A lysine on one of the target's strands sits amid the site examined here, with a leucine and an isoleucine to one side and a pair of arginines and a tyrosine to the other. The target was a toxin-antitoxin system protein from Campylobacterota, possibly a single domain of it, and the binder was a helical miniprotein of 91 residues. All structures and changes in binding were computed, and none was measured.

Target sequence: MIENDFDKWNEIKKRTQDKKITAYFREREIYWANIGKNIGYEQNGKGKDFMRPLLIFRKYNNKLFCGIPLSTTIREGSFFYNFNFLESKDSCALLVQAKTFDVKRLDRKIGTINKNDFEKLETKFKKLMKL

Starting binder sequence: MSEKKKRILRIIKLAEELIKMLEETGKVDEEFQDKLDELKDAFILLFRNDPNDDIHKYFMAQMSREGPTAEEYIELFKEIVEVFKEMLKKA

Predicted structure:
């Protein structure tokens, strides 16, 4: 029997909804998070659990935040901000893929963007959004 | 010195600095939280190849709670110092 990725993600989504214990998260932290299987050019998570690094860009409260997915594929242009964290390979923040996520999506912390890069990313995001 | 020993020493140093910071200020504020993030990052580096390690999971969970007092944090960091000094002897 072949299940498509939307069905597999739906089962993970149900388990994610039932999560009882969640982390205390802060802006600038980077987490492994389930992004899921999404539509069209919207960002998908990778692997069997549809995971991707997610930057906590703005914390709204202890439940909701604006998250920016990260990619290991480095790209240039107004949609992207490239940076390093925690002695790792370069990461590319996908600025156009920013959206609101629930804390239940967060699996584990994998690093923190430094303040200098975070300020530059914020400036680029503001410009992208014409604010 | 091995990379592992360096990372263990960094964890010990950061935990000791956090104890001192709390003893001097008594405040669980943004400056404290920024330093705590450095300690969390040091844990992530040490356990990068074994993120499910019980020591890693236990201490990361304790550091990621909402609401500990300065005194509760000091006790946690003292526990970290003790555990990681013992780990250093075996490394």
């Amino acid at each position: 029997m072949i299940e498509n990725d939307f069905d597999k993600w739906n089962e993970i989504k149900k388990r994610t909804q039932d999560k009882k214990i969640t982390a205390y998260f802060r802006e600038r932290e980077i987490y492994w998070a389930n992004i899921g299987k999404n539509i069209g050019y919207e960002q998908n998570g990778k692997g069997k659990d549809f995971m991707r690094p997610l930057l906590i860009f703005r914390k709204y409260n202890n439940k909701l935040f604006c998250g920016i997915p990260l990619s290991t594929t480095i790209r240039e242009g107004s949609f992207f901000y490239n940076f390093n964290f925690l002695e790792s390979k370069d990461s590319c923040a996908l600025l156009v893929q920013a959206k609101t996520f629930d804390v239940k999506r967060l699996d584990r912390k994998i690093g923190t963007i430094n303040k200098n890069d975070f300020e530059k990313l914020e400036t680029k995001f503001k410009k992208l959004m014409k604010l | 010195m091995s990379e592992k020993k360096k990372r263990i020493l960094r964890i010990i140093k950061l935990a000791e600095e956090l104890i001192k910071m709390l003893e001097e200020t008594g405040k669980v504020d943004e400056e404290f939280q920024d330093k705590l993030d450095e300690l969390k990052d040091a844990f992530i580096l040490l356990f990068r190849n074994d993120p499910n390690d019980d020591i890693h999971k236990y201490f990361m969970a304790q550091m990621s709670r909402e609401g500990p007092t300065a005194e509760e944090y000091i006790e946690l960091f003292k526990e970290i110092v003790e555990v990681f000094k013992e780990m250093l002897k075996k490394a």

The binder's second helix made most of the initial contacts. Its Glu30, Asp34, Asp37 and Asp41 faced the target's basic Arg26, Arg28, Lys109 and Lys115, while its Ile44 and Leu45 rested against the target's Leu86. Further along, binder Ser64 and Glu66 met target Tyr24. Each trial altered the baseline, meaning the most favorable binder up to that point.

Relative to the starting baseline, D37L + E66K seemed to strongly disfavor predicted complex formation. Binder Asp37 had formed salt bridges with target Arg26 and Lys109, and the loop residue Glu66 had hydrogen-bonded to target Asn62. The variant could not be placed reliably, perhaps because leucine brought a nonpolar group among charges while lysine added positive charge near a basic surface.

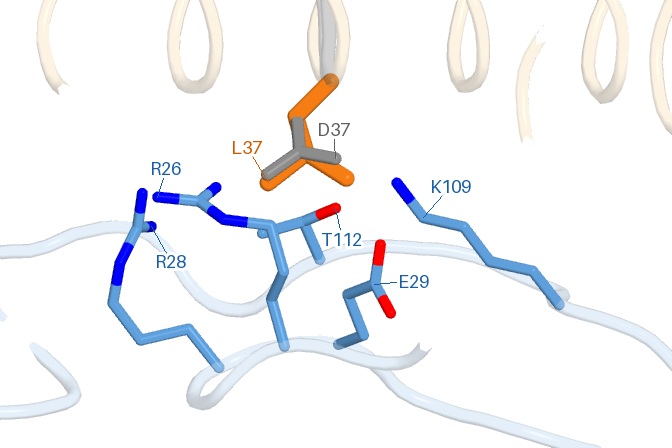
D37L overlaid on the earlier pose near target Arg26, Glu29 and Lys109, with the old side chain gray, the new one orange and target residues blue. The close-ups each come from a single predicted structure, whose polar contacts are dashed; the discussion ignores those that don't recur across predictions.

With R48N + R65I, the binder was expected to bind less tightly. Its loop residue Arg48 had hydrogen-bonded to the backbone of target Leu86, and Arg65 had grazed target Tyr24. Neither replacement held a steady contact, asparagine probably being too short. New contacts from binder Asp37 to target Glu29 and from binder Asn49 to the target's Lys109 backbone did not compensate.

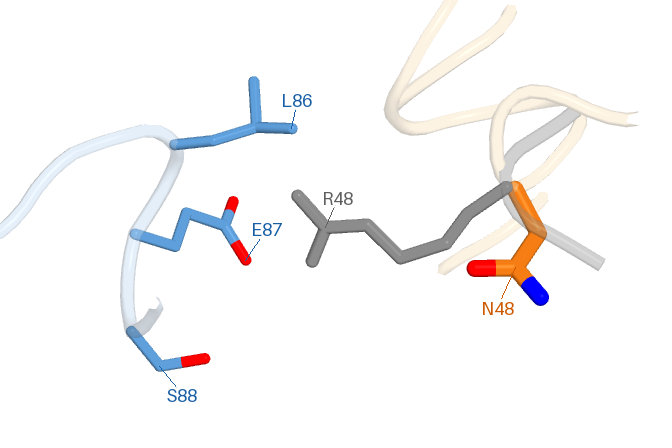
R48N beside target Leu86, Glu87 and Ser88.

What D34A + I44V did, in the prediction, was greatly reduce binding. Binder Asp34 had paired with target Arg26, Arg28 and Lys115, and Ile44 had nestled against target Leu86, Lys109 and Ile110. No dependable pose remained. Alanine removed a charge and valine trimmed a hydrophobic contact, and either loss could have been responsible.

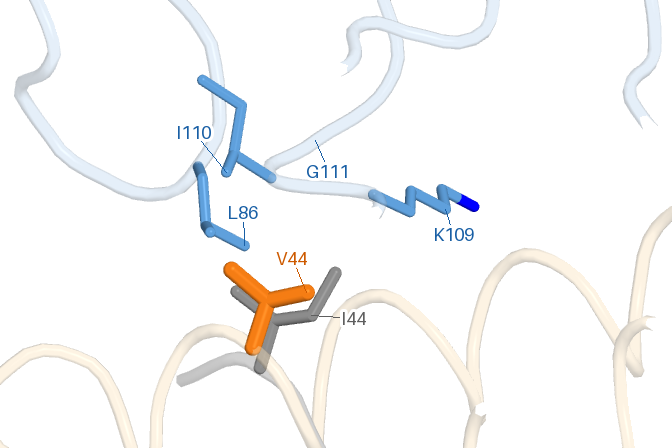
I44V beside target Leu86, Lys109 and Ile110.

For the E30A + L45W variant, the computed strength of binding shrank sharply. The binder gave up the carboxylate that had paired Glu30 with target Arg26, and a bulky indole replaced the leucine lying against target Leu86 and Glu87. The pose became uncertain, so crowding by tryptophan was only a possible explanation.

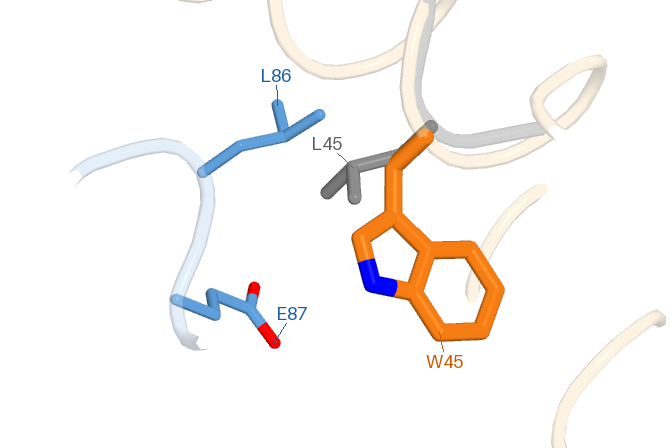
L45W next to target Leu86 and Glu87.

Q33F + D37S + E66L, compared with the baseline, produced tighter predicted binding and was carried forward. Binder Phe33 lay against target Tyr24 as well as Arg26, which glutamine had already touched. Ser37 traded the aspartate's salt bridges for hydrogen bonds to target Glu29, Lys109 and Thr112, and removed a negative charge from beside Glu29. Leu66 stayed against target Tyr24 and formed a backbone hydrogen bond with target Thr22. Together, relief of repulsion and better cover of the tyrosine plausibly outweighed the losses, which included the salt bridge from binder Lys40 to target Glu29.

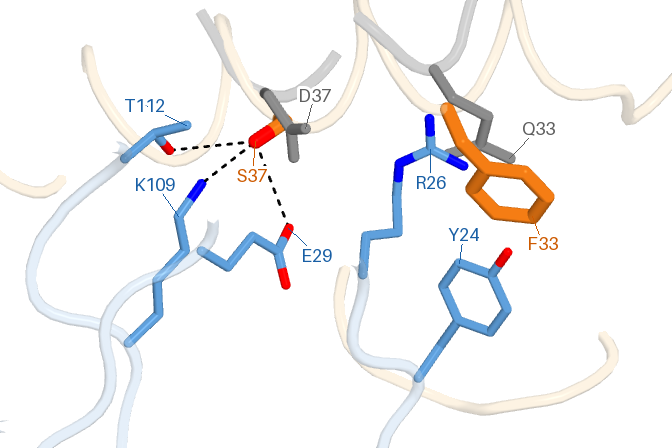
D37S and Q33F with target Tyr24, Arg26, Glu29, Lys109 and Thr112.

Against this new baseline, D41E + L45K + R48K appeared to disfavor the modelled complex heavily. Binder Asp41 had touched target Leu86, paired with Lys109 and hydrogen-bonded to Thr112. No trustworthy placement emerged. Although positions 41 and 48 kept their charges, their reach and bonding geometry changed, and Lys45 put a charge where leucine had lain against target Glu87.

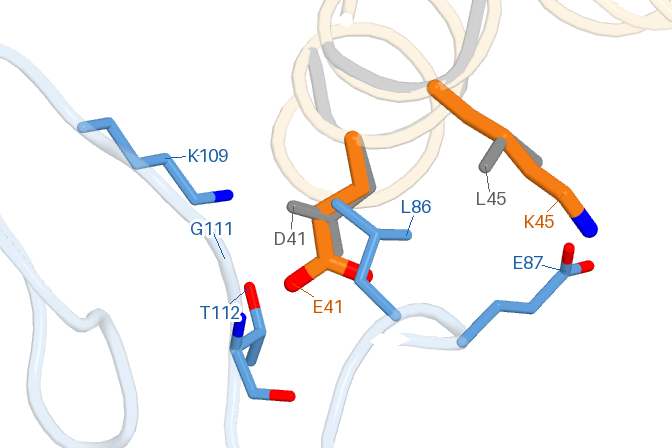
D41E and L45K overlaid on the earlier pose near target Leu86, Glu87, Lys109 and Thr112.

With S37A + I44L + R65Y, the binder was expected to bind far less tightly. Alanine lacked the hydroxyl with which binder Ser37 had bonded to the target, and leucine shifted the branch of the side chain facing target Leu86 and Ile110. Arg65 had only brushed target Thr22 and Tyr24, so the other substitutions seemed likelier causes, though the pose was too uncertain to tell.

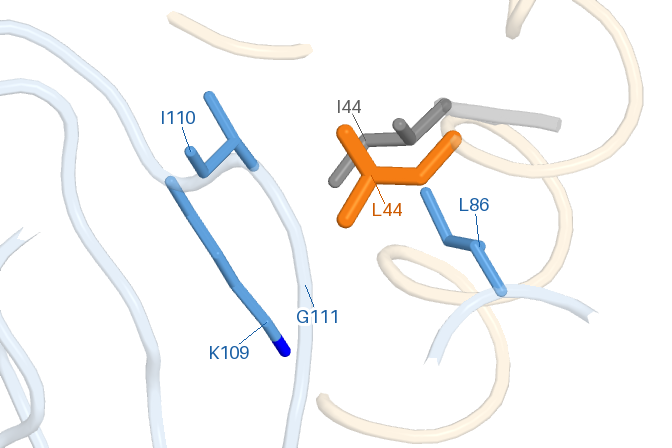
I44L beside target Leu86, Lys109 and Ile110.

The effect of K40Q + D54P + S64A was to boost predicted binding, and this variant became the baseline. Binder Lys40 had lain against target Lys109, placing like charges together, whereas neutral Gln40 kept the contact and added a hydrogen bond. In the third helix, Ala64 preserved the backbone bond to target Tyr24, and position 54 remained out of steady contact. Binder Ser37 lost its bond to target Glu29. Glutamine offered the clearest rationale, but was not tested alone.

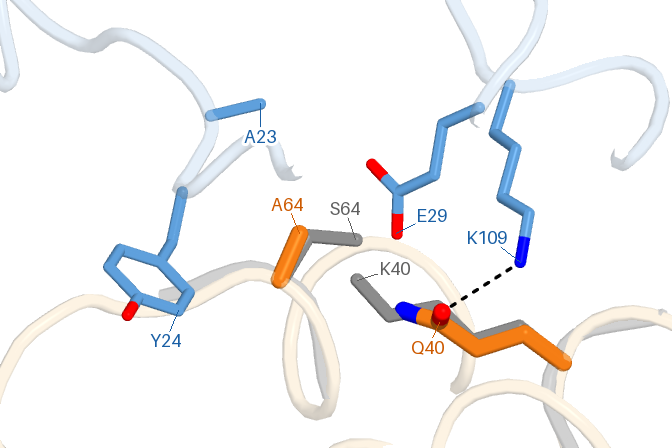
S64A and K40Q with target Ala23, Tyr24, Glu29 and Lys109.

For Q40L + D41T + L66F, the predicted strength of binding fell steeply, and no credible pose was found. The binder lost both the amide and the carboxylate that had engaged target Lys109, probably leaving that lysine poorly partnered. What phenylalanine did beside target Tyr24 could not be determined.

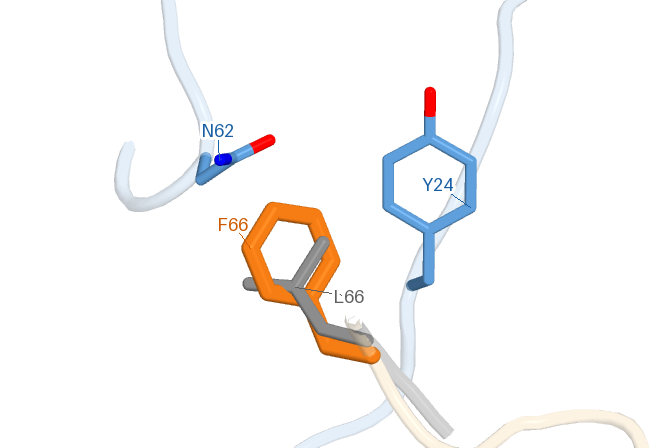
L66F overlaid on the earlier pose near target Tyr24 and Asn62.

F33Y + D34E + L45F produced looser computed binding than the baseline. Binder Tyr33 kept contact with target Tyr24 but not Arg26, and Glu34 only skimmed that arginine, with which aspartate had formed a salt bridge. Phe45 retained the leucine's partners, while binder Asp41 slipped off target Leu86 and Ser37 regained target Glu29. A weaker hold on Arg26 may have explained the decline.

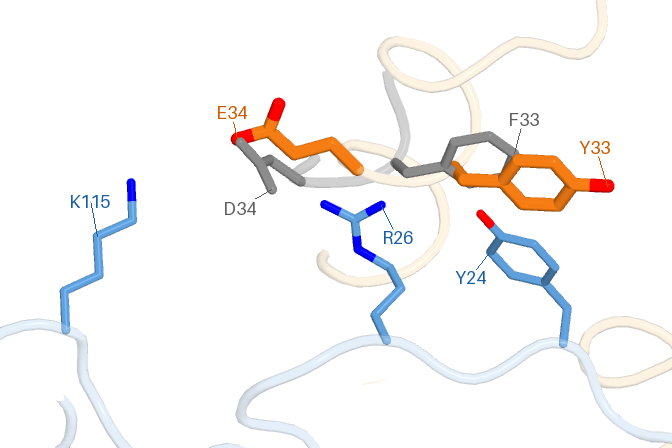
F33Y and D34E with target Tyr24, Arg26 and Lys115.

Relative to the baseline, E30M + F33Y seemed to disfavor complex formation in the model. Here binder Tyr33 kept both of the phenylalanine's contacts, and Ser37 again reached target Glu29. Uncharged Met30, however, scarcely met target Arg26. The missing salt bridge was the more evident cost, although a penalty from tyrosine could not be excluded.

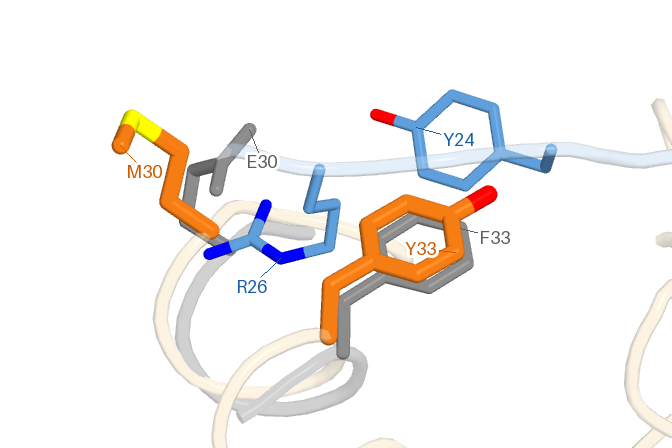
F33Y and E30M beside target Tyr24 and Arg26.

With S37R + D41S + L66V, much weaker binding was expected, and the binder had no convincing placement. Arginine put a long cation where serine had bonded to target Lys109, while Ser41 removed the acid paired with that lysine, so repulsion may have replaced attraction. Valine also offered less surface to target Tyr24.

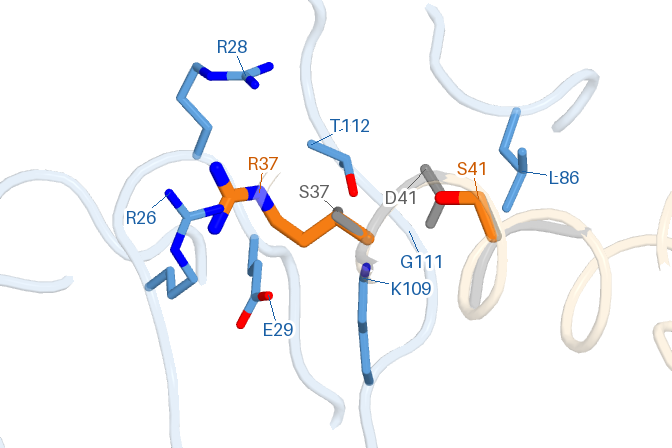
S37R and D41S overlaid on the earlier pose near target Arg26, Glu29, Lys109 and Thr112.

What D34Y + D41K did was cut predicted binding severely. The binder's aspartates had paired with target Arg26 and Lys109 respectively, and one became aromatic while the other reversed its charge. The pose was again unresolved, consistent with a basic surface that needed acidic partners.

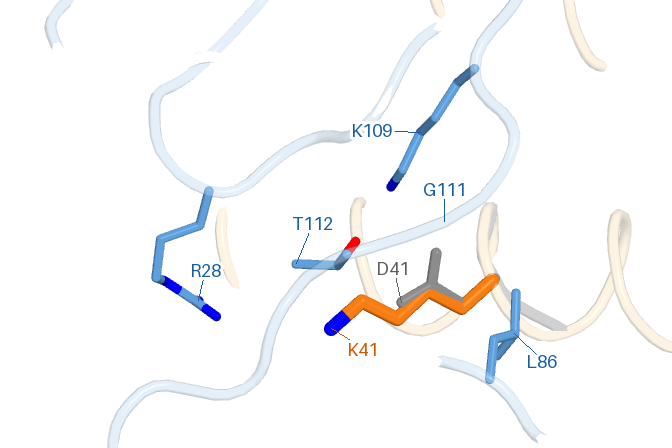
D41K overlaid on the earlier pose near target Leu86, Lys109 and Thr112.

For the E30P + L45F + L66F variant, modelled binding strength dropped greatly. Binder Pro30 hardly reached target Arg26, forfeiting the salt bridge, and may have distorted the second helix. Phe45 still met target Leu86 and Glu87, and Phe66 still met Tyr24, so the larger rings found no new partners. Binder Asp41 again lost touch with target Leu86.

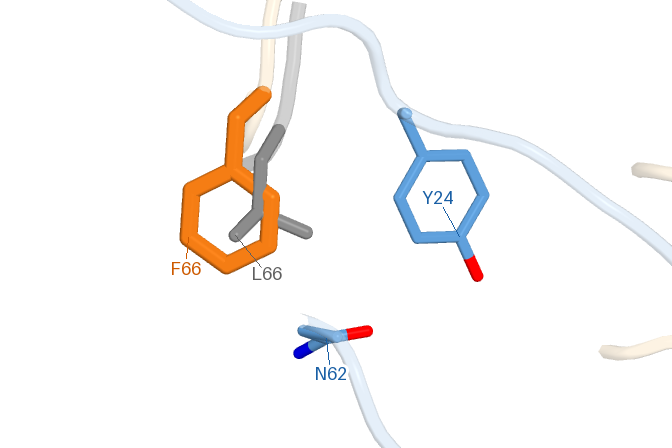
L66F beside target Tyr24 and Asn62.

Q40L + R48H, set against the baseline, gave far looser predicted binding. Binder Leu40 touched target Lys109 but could not hydrogen-bond like glutamine, and His48 failed to keep the arginine's bond to the target's Leu86 backbone. Binder Ser37 also lost its backbone bond with Lys109, and Asp41 its contact with Leu86, suggesting a loosening along the helix.

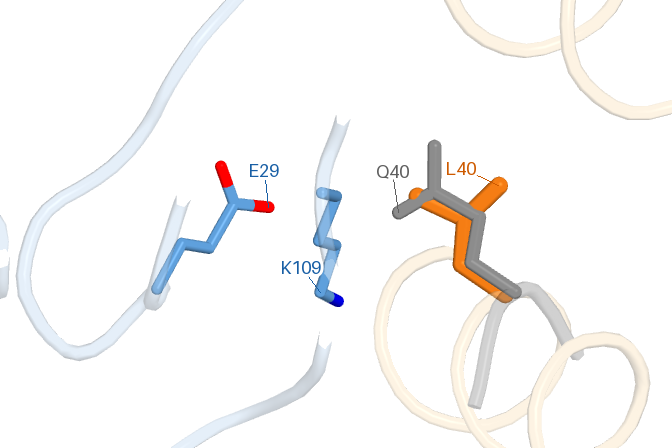
Q40L near target Glu29 and Lys109.

Relative to the baseline, D41E + R48Q + L66E appeared to weigh heavily against the computed complex. Binder Glu41 touched target Leu86 but no longer bonded to Lys109 or Thr112, suggesting that charge without the aspartate's length was insufficient. Gln48 had no lasting contact, and the binder's Ile44 and its Ser37 backbone bond both disengaged from target Lys109. Glu66 recovered the hydrogen bond to target Asn62 without offsetting these losses.

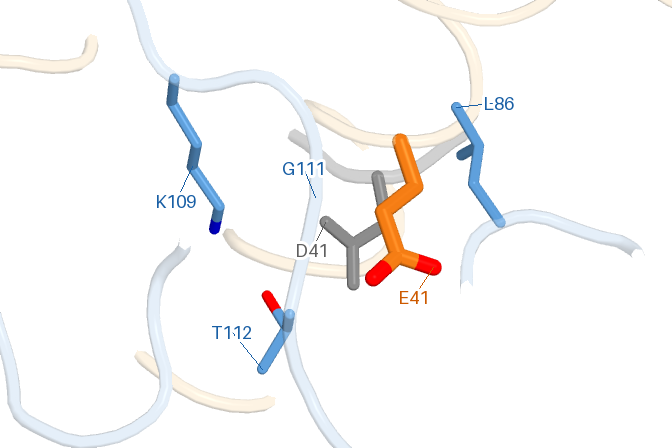
D41E with target Leu86, Lys109 and Thr112.

With S37N + R48W + A64F, the binder was expected to bind much less tightly. Its Asn37 kept a hydrogen bond to target Lys109 but lost the backbone one, and Trp48 exchanged the arginine's hydrogen bond for contact with target Leu86 and Lys89. Phe64 stayed bonded to target Tyr24 and reached Lys109. Meanwhile binder Asp41 lost its bonds to target Lys109 and Thr112, and Asp34 switched from target Arg26 to Arg28. The added bulk may have displaced the polar network.

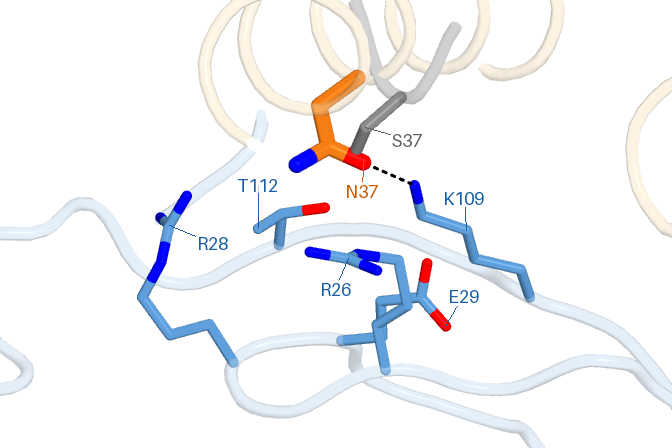
S37N among target Arg26, Arg28, Glu29, Lys109 and Thr112.

The effect of F43L + P68A was to raise predicted binding, and both substitutions were kept. Neither position, in the binder's second helix and a loop respectively, touched the target steadily before or after. Binder Met60 newly rested against target Lys109, perhaps through repacking within the binder, but the contacts did not establish a cause.

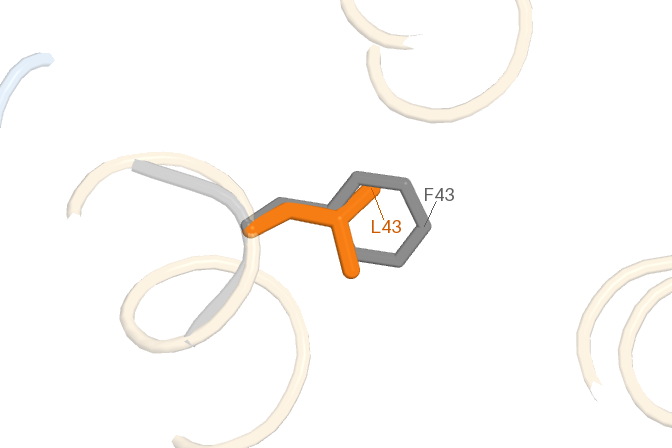
F43L, with no target residue close enough to be drawn.

This variant was the best overall, with a confidently modelled interface and predicted binding far stronger than at the start. It carried Q33F + D37S + K40Q + F43L + D54P + S64A + E66L + P68A.

Final binder sequence: MSEKKKRILRIIKLAEELIKMLEETGKVDEEFFDKLSELQDALILLFRNDPNDPIHKYFMAQMARLGATAEEYIELFKEIVEVFKEMLKKA

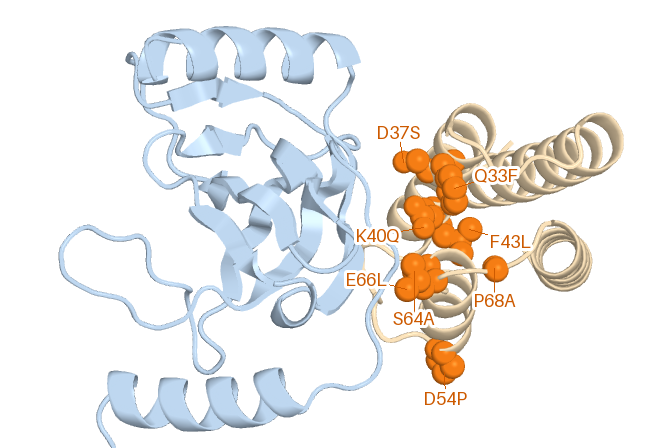
The final complex, with the target pale blue, the binder pale orange and side chains that differ from the start shown as orange spheres.

Because substitutions always came in groups, the preferences at single positions remained inferences. The predictions favored surrounding target Lys109 with precisely sized polar groups from the binder: a small hydroxyl at position 37, a neutral amide at 40 and an aspartate at 41, with Ser37 and Asp41 also bonding to target Thr112. They favored keeping binder Glu30 and Asp34 opposite target Arg26. Around target Leu86, they favored the aliphatic Ile44 and Leu45, with Arg48 reaching the target's backbone. At target Tyr24, they favored binder Phe33 and Leu66, along with a small residue at 64 bonding through its main chain.

The changes to avoid, by the same predictions, were removing or lengthening the aspartates at 34 and 41, dropping the acid at 30, placing positive or purely nonpolar side chains at 37 or 41, using leucine at 40, reshaping 44, enlarging 45 and replacing Arg48. Even conservative exchanges appeared in poorly performing variants, suggesting that this surface required a close match of shape as well as charge.